The binder covers a patch of strands, together with the helices beside them, on a DUF1851 domain-containing protein from Micrococcales. Leucine, proline and phenylalanine side chains lie among polar and charged groups on this surface, and the starting 63-residue minibinder laid its first and third helices across it. All structures and binding outcomes described here were computed, and none was measured.

Target sequence: MTLTATDADTRPYEATLLDGVLSERNVAGATFNNGLLRFHNAASAELAQQNLYEFFGDRASELTPFAFDWRGRHFCRVQLDGEDMALRADSAFNEASPLTDYAGTVAFLLDDPGAVEFLEEAVMQEAFAALQIFGLRFTDCIGLKVPAFLGGEETIANMEVNDMDVYWSFNAQVYNQVKDTPPGTPIRLG

Starting binder: MSDEDDYYNKNSRDDGGKKFYIKRNKKVRRAFLLAFGKYEEDDEELEELLSDDLYDKVLDLLF

In silico complex, binder last:
Amino acid sequence: MTLTATDADTRPYEATLLDGVLSERNVAGATFNNGLLRFHNAASAELAQQNLYEFFGDRASELTPFAFDWRGRHFCRVQLDGEDMALRADSAFNEASPLTDYAGTVAFLLDDPGAVEFLEEAVMQEAFAALQIFGLRFTDCIGLKVPAFLGGEETIANMEVNDMDVYWSFNAQVYNQVKDTPPGTPIRLG
Amino acid sequence: MSDEDDYYNKNSRDDGGKKFYIKRNKKVRRAFLLAFGKYEEDDEELEELLSDDLYDKVLDLLF
Repeated sequence: MTLTATDADTRPYEATLLDGVLSERNVAGATFNNGLLRFHNAASAELAQQNLYEFFGDRASELTPFAFDWRGRHFCRVQLDGEDMALRADSAFNEASPLTDYAGTVAFLLDDPGAVEFLEEAVMQEAFAALQIFGLRFTDCIGLKVPAFLGGEETIANMEVNDMDVYWSFNAQVYNQVKDTPPGTPIRLG
Repeated sequence: MSDEDDYYNKNSRDDGGKKFYIKRNKKVRRAFLLAFGKYEEDDEELEELLSDDLYDKVLDLLF
């Protein structure tokens, strides 16, 4: 089964990431499977861009966030040697992983039943049960209490509901603090 | 730089606590390609795709 739109309030979002791939799908601001996957609108994309800048620095200008998942990972459009590609950015793992071409990635996420498994819906449902929730607000994700780059495990016990902006900014501040400091330097965790 | 900066996240935390680099995580792309491309886990074509330079390009772009 492919993804199902679960934002019952509306489908008519203003299309603010206007390109042929997304505008034809009319998905800007949409939520699928109770927050498993969400597509950015203009406001959320702008905030995501700021979060990517804080994490990756000025090179984040090369990324165009177009979607995000339940774990607060951003899917970004990117040019790699003139090829129109997509990658997944995960601040808790200090990772940016290439996927495939941009149009192919969007089609996979929306049309392929494999997307449910790739996005790890089964794990999300376990997290929902443990956190006693049924869905995520558009601005929320389930983040790691301790980032993976600090040894945090990808387990339900290390998960909580976070505001996306707060989560990314926290991970960025911690990451940028540790990447430039010697081992053993105390780390402030807010 | 290149030898110490080319870490893969294949083993948990064995390079943590010294220096932090953007990590190459072939597990994510492998999972995507298995779900997307209908490859089998031991497929030679899949291993050829995972050996391409896309991760190097991403690293060069973001750092």

## Variant 1: Arg29His

Arg29His, in the binder's first helix, gave a poorer predicted binder than the starting design. The arginine had rested against target Pro98 and hydrogen-bonded to the backbone of Leu99. Histidine may be too short to do both, though the variant could not be placed reliably enough to tell.

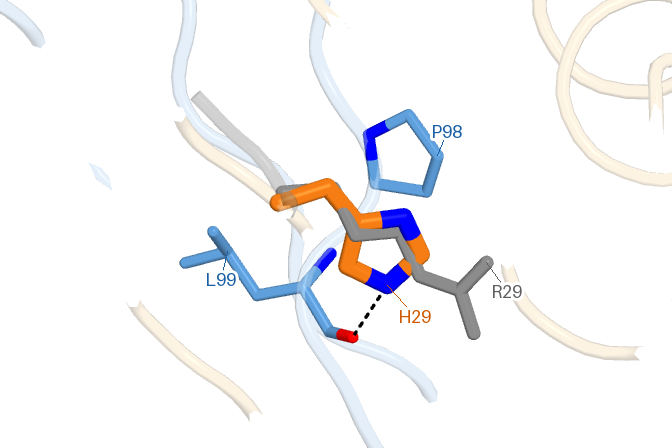
Arg29His beside target Pro98 and Leu99, with the old side chain in gray, the new one in orange and target residues in blue. In every panel, a dashed line is a polar contact in that particular model; the text follows the consensus of the predictions, so the two can differ.

## Variant 2: Val28Phe

Val28Phe, one residue earlier, scored below the starting design. The valine had been tucked against target Arg88, Ser97 and Phe118. The new binding arrangement was uncertain, but an aromatic ring plausibly needs more room than those residues leave.

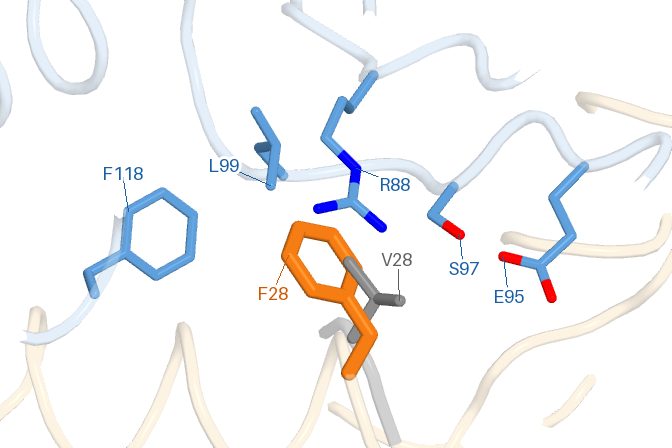
Val28Phe among target Arg88, Ser97 and Phe118.

## Variant 3: Arg29Val

With Arg29Val, predicted binding was weaker than at the start, and no dependable complex emerged. A valine side chain might still touch target Pro98, but it has no donor to replace arginine's hydrogen bond to the Leu99 backbone.

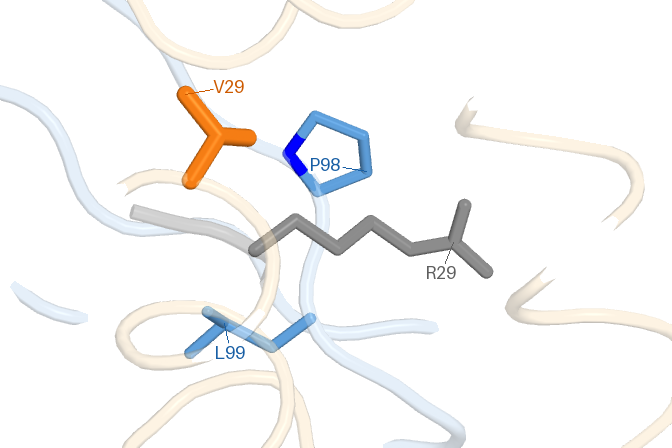
Arg29Val laid onto the earlier design's pose, beside target Pro98 and Leu99.

## Variant 4: Ala35Thr

Ala35Thr, farther along the first helix, also scored below the starting design. The alanine methyl had sat against target Phe108 and Gly114. Glycine allows a close approach, so threonine's branch may have been hard to accommodate, although its contacts could not be established.

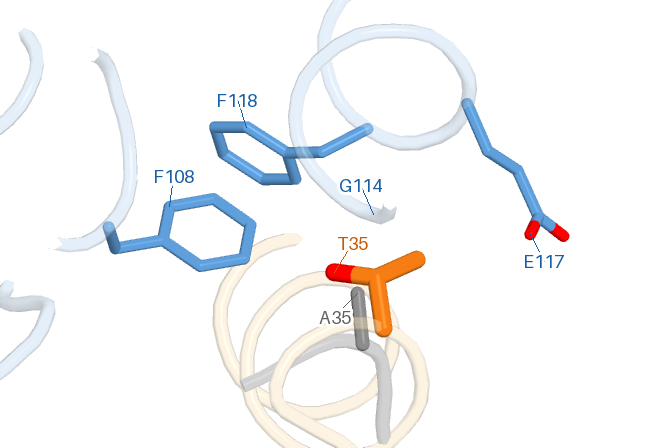
Ala35Thr facing target Phe108 and Gly114.

## Variant 5: Lys57Leu

Lys57Leu, in the third helix, made a far poorer predicted binder than the starting design. The lysine had formed a salt bridge with target Asp81. Leucine removed the charge and added a branched hydrocarbon at once, and without a trustworthy model of the complex the two effects could not be separated.

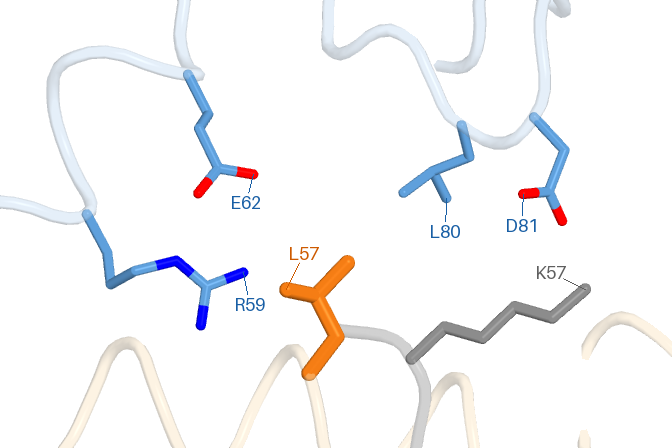
Lys57Leu near target Leu80 and Asp81.

## Variant 6: Phe36Met

Phe36Met, in the first helix, scored above the starting design and became the running best. The ring had touched target Thr100 and Phe108, whereas methionine kept only Phe108. Elsewhere, the backbone of binder Asp60 gained a hydrogen bond to target Arg59, and binder Phe63 met target Tyr175. The slimmer, more flexible side chain may have let the rest of the binder settle more comfortably.

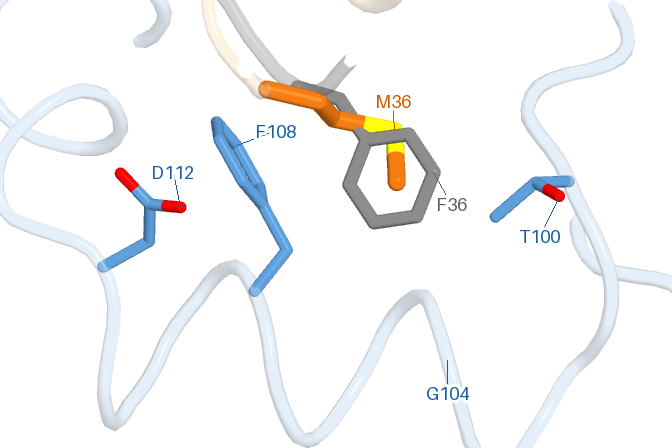
Phe36Met beside target Thr100 and Phe108.

## Variant 7: Ala35Val

Ala35Val, added to the Met36 design, weakened predicted binding. Valine kept alanine's contacts with target Phe108 and Gly114 and reached Glu117, but the binder shifted. Its Phe20 left target Val178 and Lys179, its Asn25 lost a hydrogen bond to target Glu95, and its Arg13 approached the like-charged Lys179. A new salt bridge from binder Arg24 to Glu95 apparently did not compensate. Together with threonine, this suggests that position 35 has little room for a branched side chain.

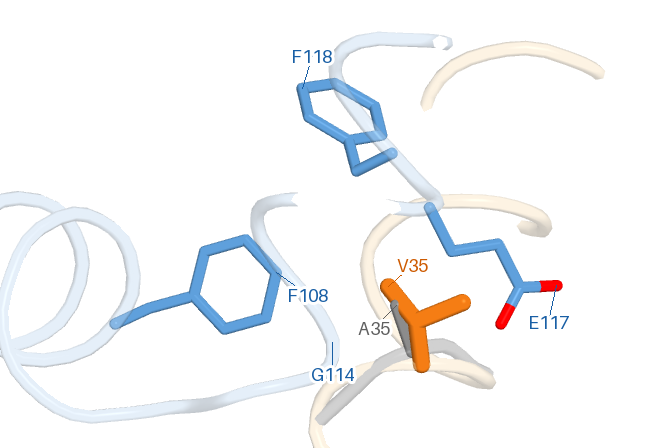
Ala35Val with target Phe108, Gly114 and Glu117.

## Variant 8: Leu54Phe

Leu54Phe, in the third helix, scored far below the running best. The leucine had lain against target Pro98, where both binding helices converge. A rigid ring may have crowded that junction, but the model was too uncertain to show it.

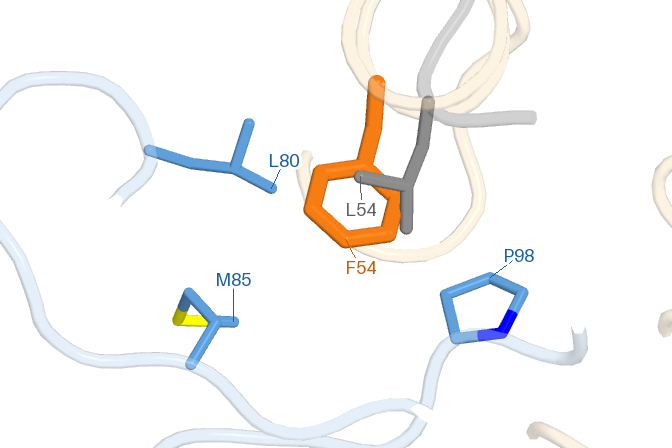
Leu54Phe near target Leu80, Met85 and Pro98.

## Variant 9: Arg29Pro

Predicted binding with Arg29Pro was far weaker than for the running best, and the binder found no well-defined position. Like valine, proline cannot supply arginine's hydrogen bond to target Leu99. It also lacks the backbone NH needed within a helix, so it may have distorted the segment facing target Pro98.

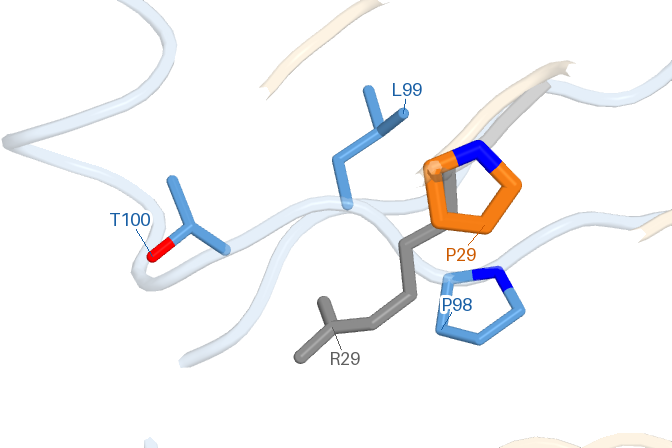
Arg29Pro alongside target Pro98, Leu99 and Thr100.

## Variant 10: Ala31Lys

Ala31Lys, in the first helix, produced a better predicted binder and joined Met36 in the running best. Alanine had only grazed target Phe118. Lysine lay along that residue, hydrogen-bonded to its backbone and formed a salt bridge with target Glu120. A long aliphatic stem ending in a positive charge suits an aromatic ring next to an acid, and this probably outweighed the loss of backbone hydrogen bonds from binder Asp60 and Leu61 to target Arg59.

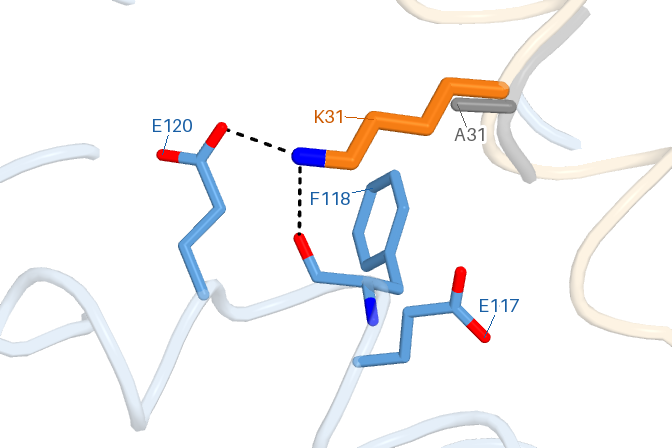
Ala31Lys beside target Phe118 and Glu120.

## Variant 11: Phe63Ile

Phe63Ile, at the binder's C-terminus, scored below the running best. The ring had nestled among target Phe56, Asn94, Glu95 and Tyr175, while isoleucine merely brushed Arg59. Binder Ile22 picked up Phe56 and Glu95, and the backbone of binder Tyr21 bonded to Tyr175, but these gains seem not to have replaced the aromatic packing.

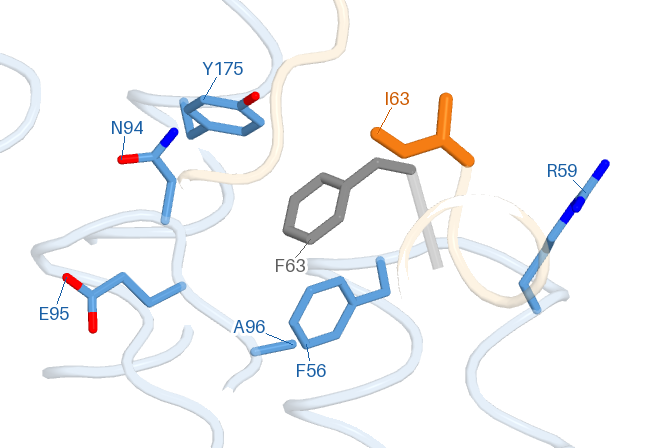
Phe63Ile with target Phe56, Arg59, Asn94, Glu95 and Tyr175.

## Variant 12: Asn25Ala

Asn25Ala, in the first helix, strengthened predicted binding and was carried forward with Lys31 and Met36. Asparagine had touched and hydrogen-bonded to target Glu95, whereas alanine sat against Ser97. The binder moved, and although its Phe63 lost touch with Glu95, its loop residue Tyr7 now met target Val146 and Leu150 and paired backbone to backbone with Ile187. The benefit may have come from this reseating more than from the methyl's own contact.

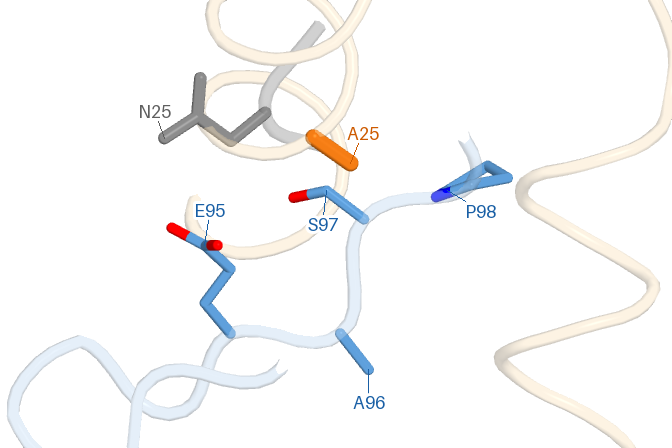
Asn25Ala facing target Glu95 and Ser97.

## Variant 13: Lys10Glu

Lys10Glu, in the loop before the first helix, left predicted binding essentially unchanged and was not kept. Both residues made a main-chain hydrogen bond with target Phe149 and touched Gly151, and glutamate added packing against Phe149 and Leu150. A bond between backbones does not require a particular side-chain charge, which may be why the reversal was tolerated.

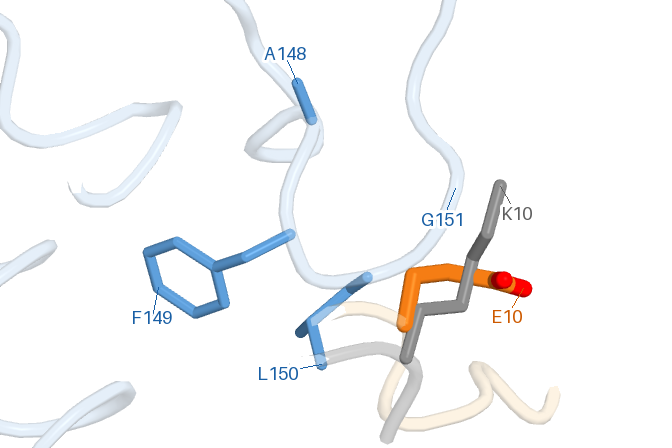
Lys10Glu beside target Phe149, Leu150 and Gly151.

## Variant 14: Val28Asp

The Val28Asp variant was a poorer predicted binder than the running best. Aspartate stayed against target Ser97 and hydrogen-bonded to it, but gave up valine's packing with Arg88 and Phe118 and made no salt bridge to the arginine. Since phenylalanine also fared worse, the site appears to prefer a side chain that is both compact and nonpolar.

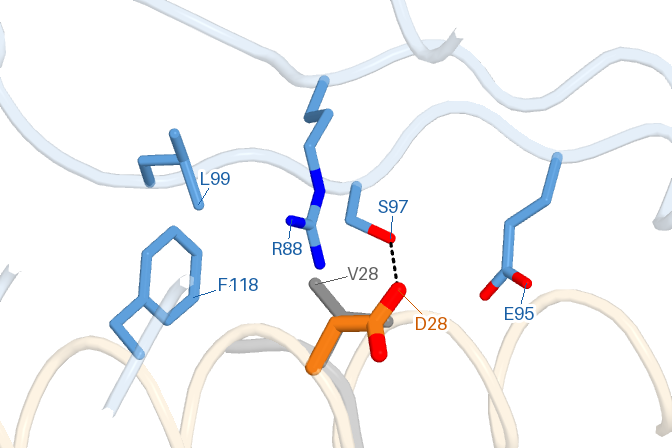
Val28Asp among target Arg88, Ser97 and Phe118.

## Variant 15: Lys57Ala

Lys57Ala scored about level with the running best, which kept its lysine. Alanine retained the contact with target Leu80 and lost the salt bridge to Asp81, so that bridge seems dispensable here. Charge loss alone is therefore an unlikely explanation for Lys57Leu. Leucine's shape may have mattered, or the starting design in which it was tested may have been less tolerant.

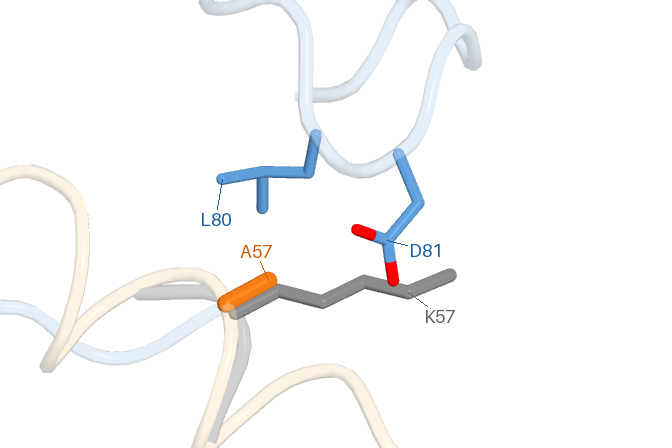
Lys57Ala near target Leu80 and Asp81.

## The final design

The best design overall was variant 12, which combined the substitutions Asn25Ala, Ala31Lys and Phe36Met. Its predicted binding was far stronger than that of the start, and its interface was modelled with confidence.

Final binder: MSDEDDYYNKNSRDDGGKKFYIKRAKKVRRKFLLAMGKYEEDDEELEELLSDDLYDKVLDLLF

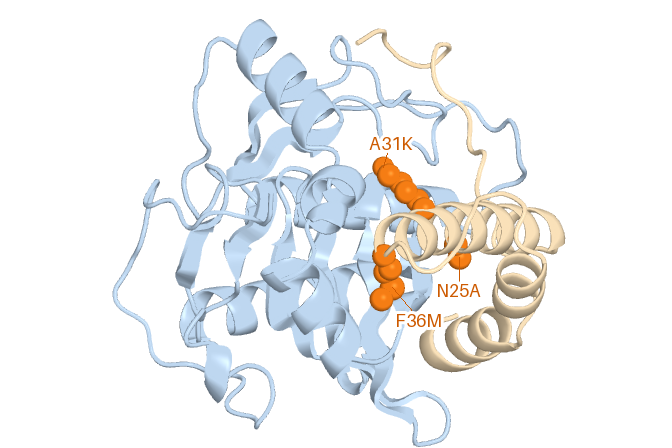
The whole final complex, with the target in pale blue, the binder in pale orange and the side chains that differ from the start as orange spheres.

## What this target wants from a binder

The predictions favor two helices gathered around the target strand that carries Ser97, Pro98 and Leu99. On the binder's first helix, they favor alanine at 25, a compact hydrophobic residue at 28 and arginine at 29 to reach the Leu99 backbone. Farther along, they prefer lysine at 31 for target Phe118 and Glu120, alanine at 35 opposite Gly114, and methionine over phenylalanine at 36 against Phe108.

On the third helix and the tail, they favor leucine at 54 against target Pro98 and an aromatic ring at 63 near target Phe56. Binder Phe32 and Val58 also packed broadly in the model, but neither was varied. The loop spanning binder Tyr7 to Lys10 extended the interface, in good part through backbone hydrogen bonds, and position 10 accepted either charge.

The predictions disfavor added bulk at binder positions 28, 35 and 54, an acid at 28, isoleucine at 63, and every replacement tried for Arg29, especially proline. At 57, lysine and alanine scored alike in the final setting, while leucine carried a large predicted cost in the starting design.